# A nanobody against a Pseudomonas HEAT repeat domain

The site on this HEAT repeat domain-containing protein, from an unclassified Pseudomonas, poses a problem of mixed chemistry. Small and aliphatic side chains on a helix offer a surface for nonpolar packing, but charged residues lie beside them, and elsewhere histidines, a tryptophan and loop backbone present both rings and hydrogen-bonding groups. A binder has to cover the nonpolar parts without leaving the polar ones buried and unpaired.

Target sequence: MTSNLEQKVTSAIHAFCEAAIEKGTFASPAKKDHQLHKIMSTAVNELRTFGSYGLSALKDIMQHESPYVRIWAATEMLTNGDETAKAVLISLAAEEGLLGASAKAVLNEHVKGRLRSPFSVSKT

Starting nanobody: QVQLQESGGGLVQAGGSLRLSCAASGSISSTDRMGWYRQAPGKQREFVAISVGETTSYAGSVKGRFTISRDNAKNTVYLQMNSLEPEDTAVYYCNVEQGYFNYWGQGTQVTVSA

A model of the two together, with the target as the first chain:
């Protein structure tokens, strides 16, 4: 039981991180960028099915070595009401470039009460 | 899908100015992230400027010389490039992020001669 669940969470986290890094590192064509985002959404939705165990795994990668992983994980966790994600986004917002501007935008939307999960899935 | 069309590139002498334009298909809002990147031969594509909401941000190498602006009525983003240097020579790409998805244009060549 535990090892099967642990394997599923590990696989979802790996898929999420790998896709986030590729999405952020390379200026991919739109089709590839959207495919990478779908991989991330699938991983997050699977983690959601595991309740607090899956959520804890997503929270842990807010400390990932890659800032491309950190920004997406922190954005999702902030939409879940985890205020510790705010500190992660503030730190990222201090960076120059696209990453910093994106983190600032996420924080602004949060303050305005308009931040939505980047990984909402259509049922259809 | 958002489609982007850049224009305004060309050849200019050092110290000169150019204005790049990028027209986007469909509606873009002030909360969609629009920006400019550039890629010189043999180098990775690098960030130049971004505009989202009330926030603008620039690469350190262009700050004070380049200005990003938007005309939301025309779905167009601009890059005003002043005091151009040979090191600014690159293909300039327009970028839009809408709903967490990135879209890129084909690029426009800017060449700055000494």
């Amino acid at each position: 039981m535990t090892s099967n669940l642990e394997q599923k969470v590990t696989s979802a986290i790996h898929a999420f991180c790998e896709a986030a890094i590729e999405k952020g590192t390379f200026a991919s064509p739109a089709k590839k960028d959207h495919q990478l985002h779908k991989i991330m959404s699938t991983a997050v939705n699977e983690l959601r099915t595991f309740g607090s165990y899956g959520l804890s795994a997503l929270k842990d990668i807010m400390q990932h070595e890659s800032p491309y992983v950190r920004i997406w994980a922190a954005t999702e966790m902030l939409t879940n009401g985890d205020e510790t994600a705010k500190a992660v986004l503030i730190s990222l917002a201090a960076e120059e470039g696209l990453l910093g501007a994106s983190a600032k935008a996420v924080l602004n939307e949060h303050v305005k009460g308009r931040l939505r999960s980047p990984f909402s899935v259509s049922k259809t | 899908q958002v489609q982007l069309q850049e224009s305004g590139g060309g050849l200019v002498q050092a110290g000169g100015s150019l204005r790049l334009s990028c027209a986007a298909s469909g509606s873009i809002s002030s909360t969609d992230r629009m920006g400019w990147y550039r890629q010189a031969p043999g180098k990775q594509r690098e960030f130049v400027a971004i505009s989202v909401g009330e926030t603008t941000s620039y690469a350190g190498s262009v700050k004070g010389r380049f200005t990003i602006s938007r005309d939301n009525a025309k779905n167009t983003v601009y890059l005003q490039m002043n005091s151009l240097e040979p090191e600014d020579t690159a293909v300039y790409y327009c970028n839009v992020e809408q709903g967490y998805f990135n879209y890129w244009g084909q690029g426009t060549q800017v060449t700055v001669s000494a």

Residues are numbered sequentially along each chain, not by an antibody scheme. All structures here, and every verdict on whether a mutation helps, harms or leaves binding alone, come from computation rather than measurement. Each step is compared with the parent, meaning the best design up to that point.

In the starting model, the nanobody's CDR2 lies against target Leu98, Ala101 and Ala105, while CDR3 reaches target Asp33, His34, His37 and Trp72. The framework also takes part, with Arg45 and Trp104 against target Ala27 and Phe47 against target Gly97.

## CDR3 position 100 and the CDR2 face

Step 1 changes binder Val52 to Leu and Tyr100 to Asn, and the pair is predicted to destabilize the complex. In the parent, Val52 rests on target Ala105. Tyr100 lies against target His37, Trp72 and Pro118, hydrogen bonds to the backbone of Arg116, and uses its own backbone to bond to Lys23. The variant cannot be placed reliably on the target. Asn lacks the ring's reach and Leu may crowd Ala105, but the two effects cannot be separated.

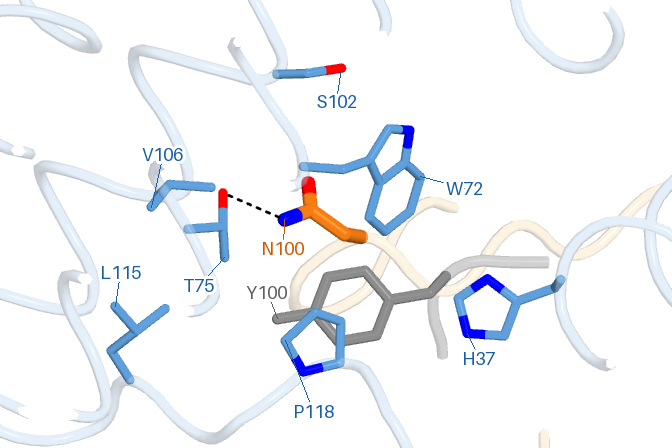
Tyr100 to Asn near target His37, Trp72 and Pro118, with the old side chain in gray, the new one in orange and target residues in blue. These views use one predicted model apiece and draw its polar contacts as dashes; the text goes by what most predictions agree on, which may be fewer bonds.

Step 2 mutates binder Tyr100 to Leu alone, which is also predicted to destabilize the complex. No dependable binding geometry emerges. Leu is hydrophobic, but it has neither a flat face for target His37, Trp72 and Pro118 nor a hydroxyl for the Arg116 backbone. Nonpolar character alone therefore seems insufficient here.

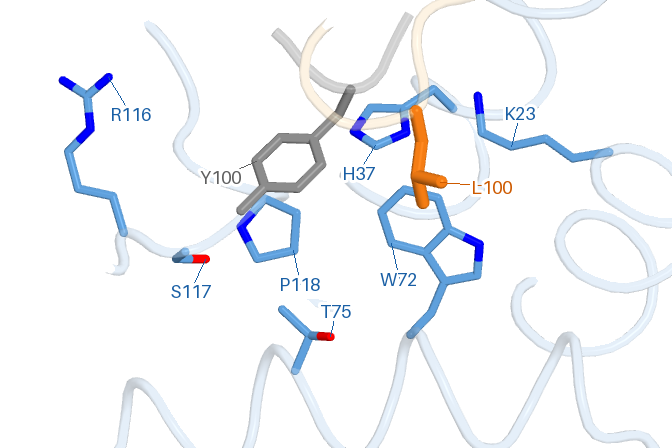
Tyr100 to Leu, laid onto the parent's pose, with target His37, Trp72, Arg116 and Pro118.

In step 3, binder Thr55 to Ile and Ser57 to Gly are together predicted to stabilize the complex. Thr55 only grazes target Lys104 and Asn108, whereas Ile55 packs against Ala101, Lys104 and Ala105. The two alanines and the aliphatic stem of the lysine plausibly make a good seat for a branched hydrocarbon. Ser57 brushes target Gly97 and Ala101, and Gly57 keeps only a faint touch on Ala101.

Elsewhere, binder Ile50 loses its packing on target Ala101, and Trp104 its packing on Ala27. The gain belongs to the pair, and both mutations are carried forward.

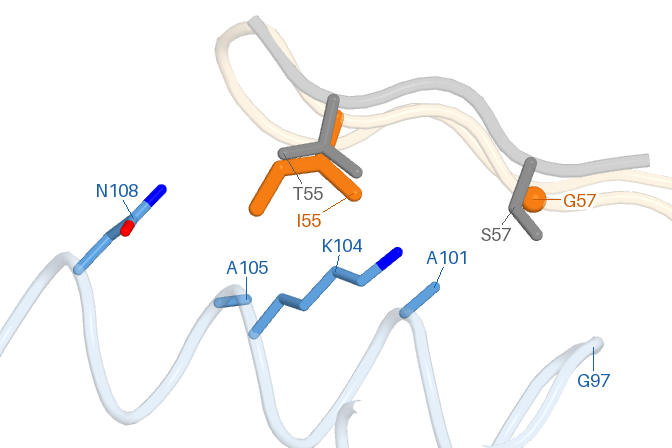
Thr55 to Ile and Ser57 to Gly, with target Gly97, Ala101, Lys104, Ala105 and Asn108.

Step 4 trims binder Ile55 to Ala, and a large destabilization is predicted. The variant's placement becomes uncertain. A lone methyl group probably cannot span target Ala101, Lys104 and Ala105 as Ile does. This supports a real role for Ile55 in the parent, although it does not reveal what Gly57 contributes.

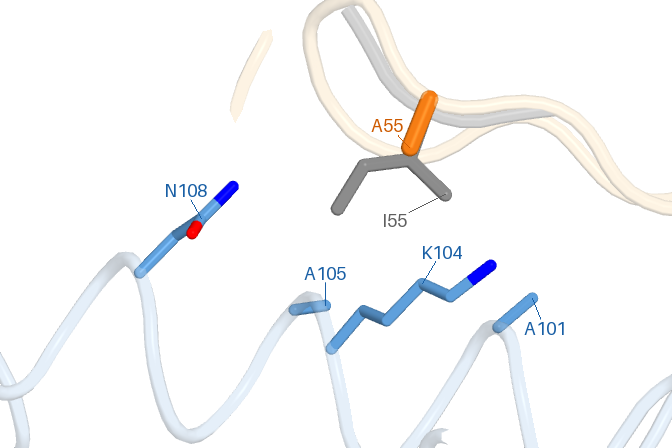
Ile55 to Ala, laid onto the parent's pose, with target Ala101, Lys104, Ala105 and Asn108.

## Around target Ala101 and Ser102

Step 5, binder Arg33 to Pro in CDR1, is predicted to destabilize the complex severely. The parent's arginine both lies against target Ser102 and hydrogen bonds to it, and the proline variant has no trustworthy docked structure. Pro cannot donate a hydrogen bond and also restricts the backbone, so either a lost interaction or a distorted CDR1 could be responsible.

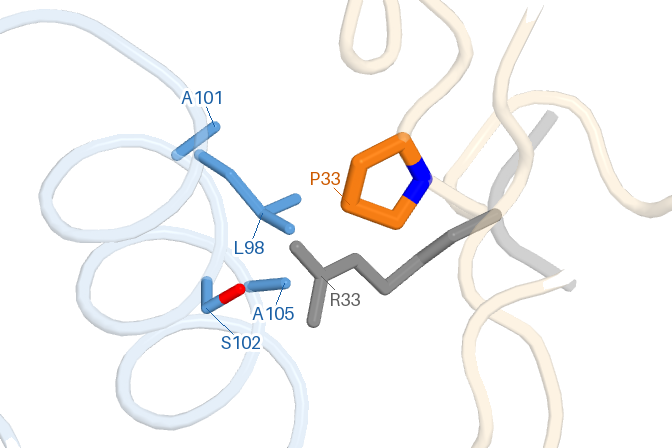
Arg33 to Pro, with target Leu98, Ala101, Ser102 and Ala105.

With binder Gly57 to Arg in step 6, the prediction is a much less stable complex. Gly57 makes only marginal contact with target Ala101, and the model does not settle on a binding mode for Arg. There is little contact to lose, so the likelier cause is what Arg adds: bulk and positive charge close to the helix that carries target Lys104.

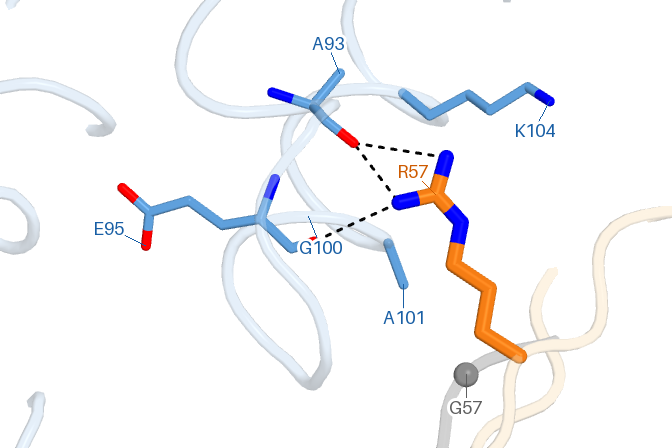
Gly57 to Arg, with target Glu95, Gly100, Ala101 and Lys104.

## CDR3 and the margins of CDR1 and CDR2

Step 7 combines binder Tyr100 to Leu with Asn102 to Tyr and is predicted to destabilize the complex strongly. In this parent, Tyr100 packs against target His37 and Pro118, while Asn102 hydrogen bonds to Asp33 and, through its backbone, to His34. The double mutant yields no credible arrangement. A ring at 102 does not appear to make up for removing the one at 100, but since Leu100 is already unfavorable alone, the effect of Tyr102 itself is unknown.

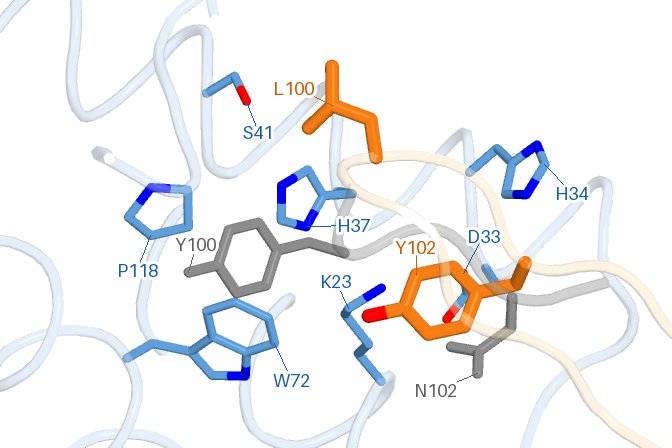
Tyr100 to Leu and Asn102 to Tyr, laid onto the parent's pose, with target Asp33, His34, His37, Trp72 and Pro118.

Step 8 takes binder Thr31 to Val, which is predicted to stabilize the complex greatly. The mutation swaps a hydroxyl for a methyl group of similar size, and both residues only skim target Glu109 and Arg114. At a distance, binder Trp104 regains its packing on target Ala27. The local contacts do not explain so large a gain, though a subtle shift in how the nanobody sits is possible. Val31 is carried forward.

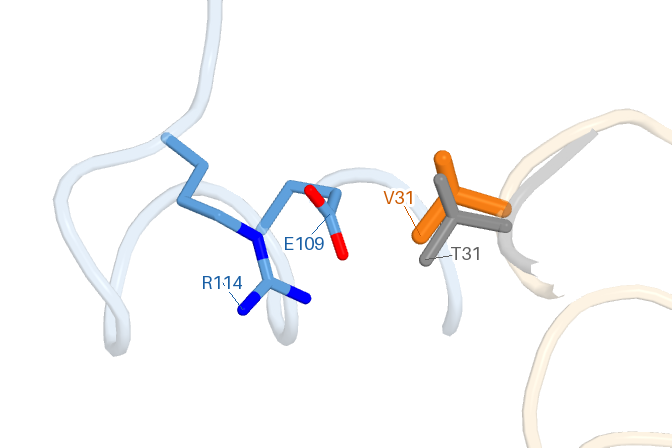
Thr31 to Val, with target Glu109 and Arg114.

Binder Thr56 to Leu and Tyr58 to Gly, made together in step 9, are predicted to destabilize the complex substantially. In the parent, Thr56 is only just in contact with target Ala101, as is Tyr58 with Gly97, yet the variant has no well-defined position on the target. Such slight contacts do not account for the loss. One possibility is that these residues support the shape of CDR2, which a second glycine beside Gly57 could loosen.

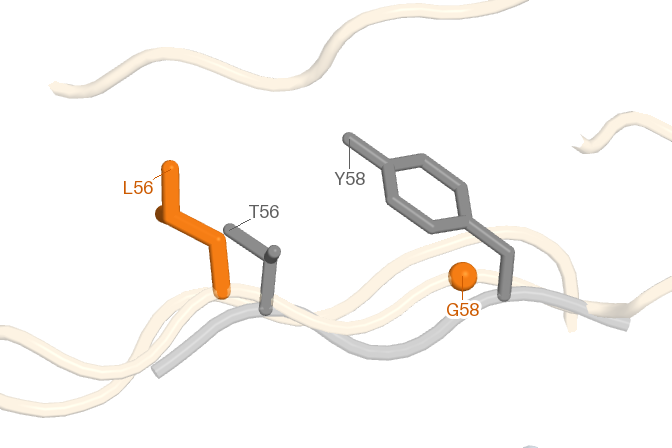
Thr56 to Leu and Tyr58 to Gly, with no target residue near enough to be drawn.

## CDR3 at target Asp33, His34 and His37

In step 10, binder Phe101 to Leu is predicted to stabilize the complex. The parent's Phe packs only against target His34, while Leu reaches both His34 and His37, and binder Trp104 gains contact with target Ala30. The smaller, more flexible side chain may fit the histidines better and let the neighboring framework settle closer. Leu101 joins the parent.

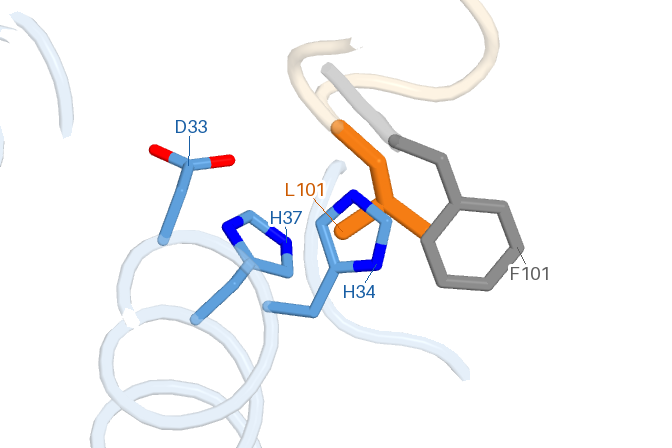
Phe101 to Leu, with target Asp33, His34 and His37.

Step 11 pairs binder Tyr100 to Arg with Leu101 to Tyr, and the complex is predicted to be far less stable. In the parent, Tyr100 again packs on target His37, Trp72 and Pro118 and bonds to the Arg116 backbone, with Leu101 against His34 and His37. The variant's binding mode is unresolved. Arg brings charge into a ring-lined site and Tyr restores bulk at 101, and either could be at fault.

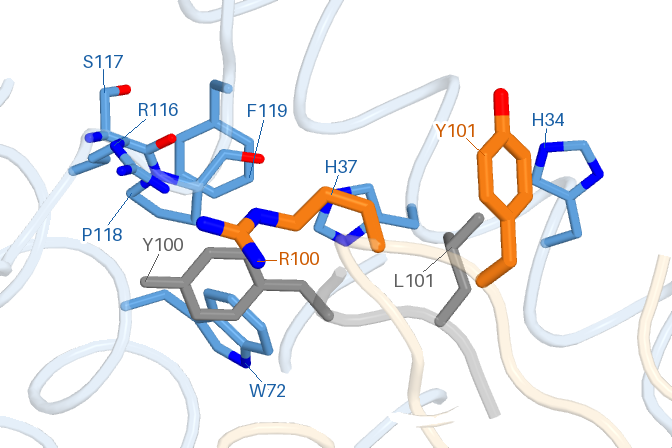
Tyr100 to Arg and Leu101 to Tyr, with target His34, His37, Trp72, Arg116 and Pro118.

Step 12, binder Tyr100 to Ile with Leu101 to Ile, is likewise predicted to destabilize the complex heavily. Without a reliable structure, none of the parent's contacts at these positions can be assumed to survive. Ile100 lacks the ring and hydroxyl, and Ile101 branches closer to the backbone than Leu, which might hinder its approach to the target histidines. Their separate costs are unknown.

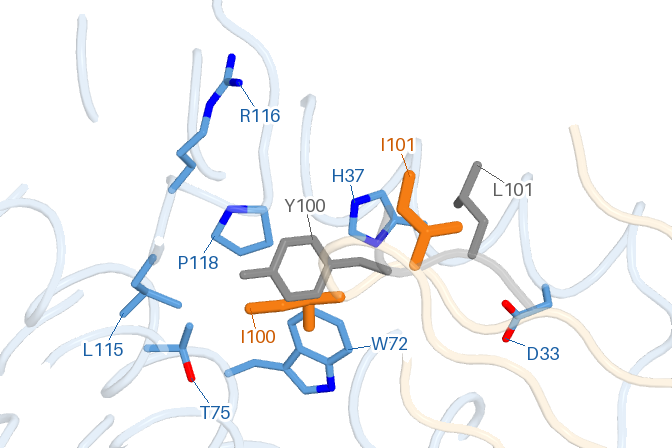
Tyr100 to Ile and Leu101 to Ile, with target Asp33, His37, Trp72, Arg116 and Pro118.

Changing binder Asn102 to His in step 13 is predicted to destabilize the complex. His keeps the backbone hydrogen bonds to target Asp33 and His34 and still packs against Asp33, but the side-chain hydrogen bond to Asp33 disappears. The compact amide of Asn apparently presents its donor to the carboxylate better than an imidazole does.

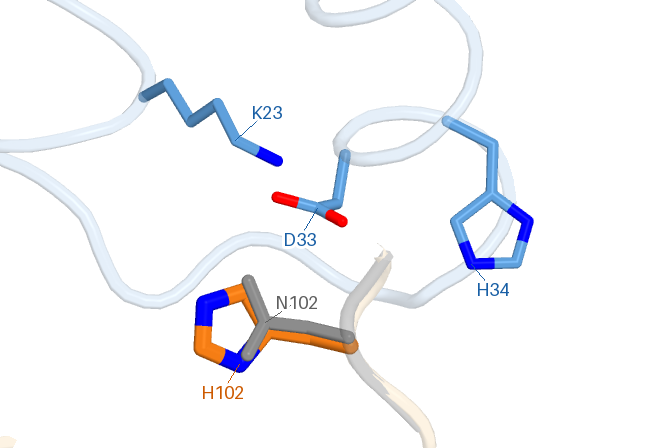
Asn102 to His, with target Lys23, Asp33 and His34.

## Contacts of CDR2 and CDR3 with the helices

For step 14, binder Ile55 to Met, the prediction is a large destabilization. Met still packs against target Lys104 and Ala105 but leaves Ala101. The two side chains are similar in size and both nonpolar, so shape probably matters: branched Ile covers a patch that the unbranched, more mobile Met partly misses.

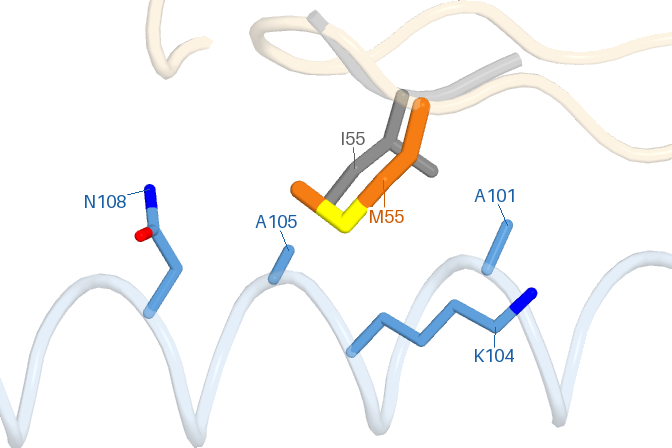
Ile55 to Met, with target Ala101, Lys104, Ala105 and Asn108.

Step 15 changes binder Tyr103 to Phe and is predicted to leave the stability of the complex about the same. Both rings pack against target His34, which suggests that the hydroxyl adds little. The parent keeps Tyr103.

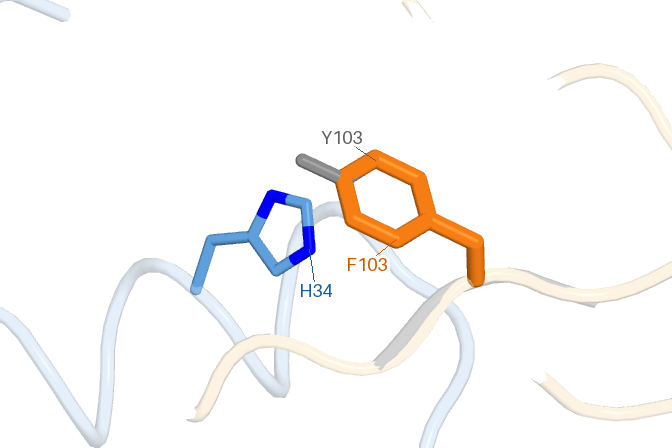
Tyr103 to Phe, with target His34.

Binder Tyr100 to Glu, in step 16, is predicted to destabilize the complex sharply. No convincing bound structure is found. Glu gives up the aromatic surface that meets target His37, Trp72 and Pro118, and its carboxylate cannot donate a hydrogen bond to the Arg116 backbone. Shielding a charge from water there would probably add to the cost.

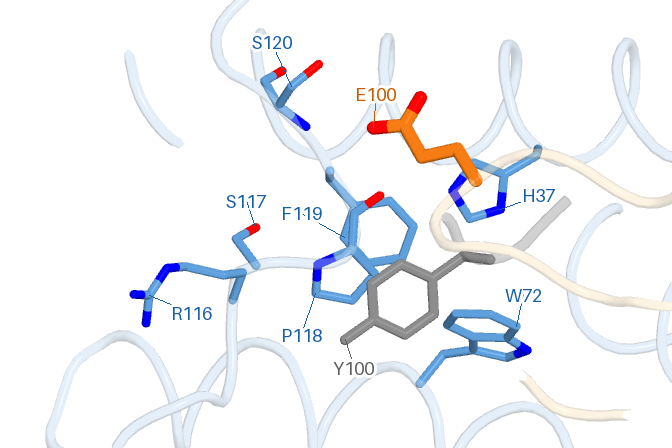
Tyr100 to Glu, laid onto the parent's pose, with target His37, Trp72, Arg116 and Pro118.

## What the target asks of a binder

The best design carries Thr31 to Val, Thr55 to Ile, Ser57 to Gly and Phe101 to Leu. It is predicted to form a far more stable complex than the starting nanobody, and its interface is modelled with confidence.

Final nanobody: QVQLQESGGGLVQAGGSLRLSCAASGSISSVDRMGWYRQAPGKQREFVAISVGEITGYAGSVKGRFTISRDNAKNTVYLQMNSLEPEDTAVYYCNVEQGYLNYWGQGTQVTVSA

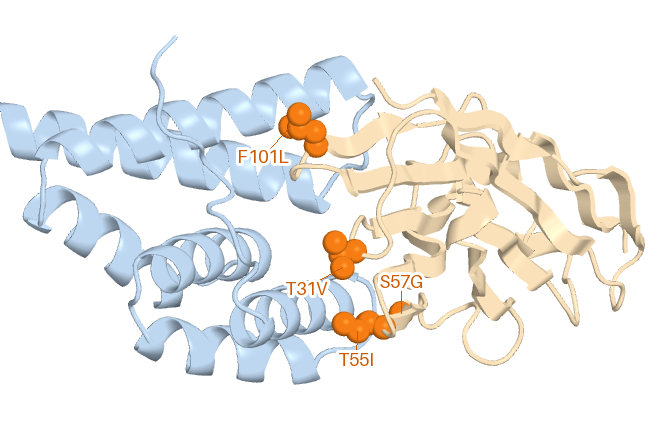
The whole final complex, with the target in pale blue, the binder in pale orange and the side chains that differ from the start as orange spheres.

In CDR3, the predictions favor Tyr at binder position 100, with its ring against target His37, Trp72 and Pro118 and its hydroxyl toward the Arg116 backbone. Every design that replaces it fares worse, although only Leu and Glu are tried alone and no other aromatic is tried. Leu is preferred to Phe at 101, against the target histidines, and Asn to His at 102, facing Asp33. Position 103 accepts either Tyr or Phe.

Along the helix bearing target Ala101 and Ala105, the predictions favor branched Ile at binder position 55, a small residue at 57, and Arg33 bonding to target Ser102. Val is preferred to Thr at 31, where it packs against target Glu109 in the final model. The framework completes the modelled interface, with Trp104 along target Ala27 to Ala30, Phe47 on Gly97 and Leu98, and Lys63 in a salt bridge with Glu96, though none of these is tested by mutation.

The predictions argue against aliphatic or charged replacements for binder Tyr100, Ala or Met at 55, Arg at 57 and Pro at 33. They also advise caution in remodelling CDR2 at 56 and 58, where even residues that scarcely meet the target may matter.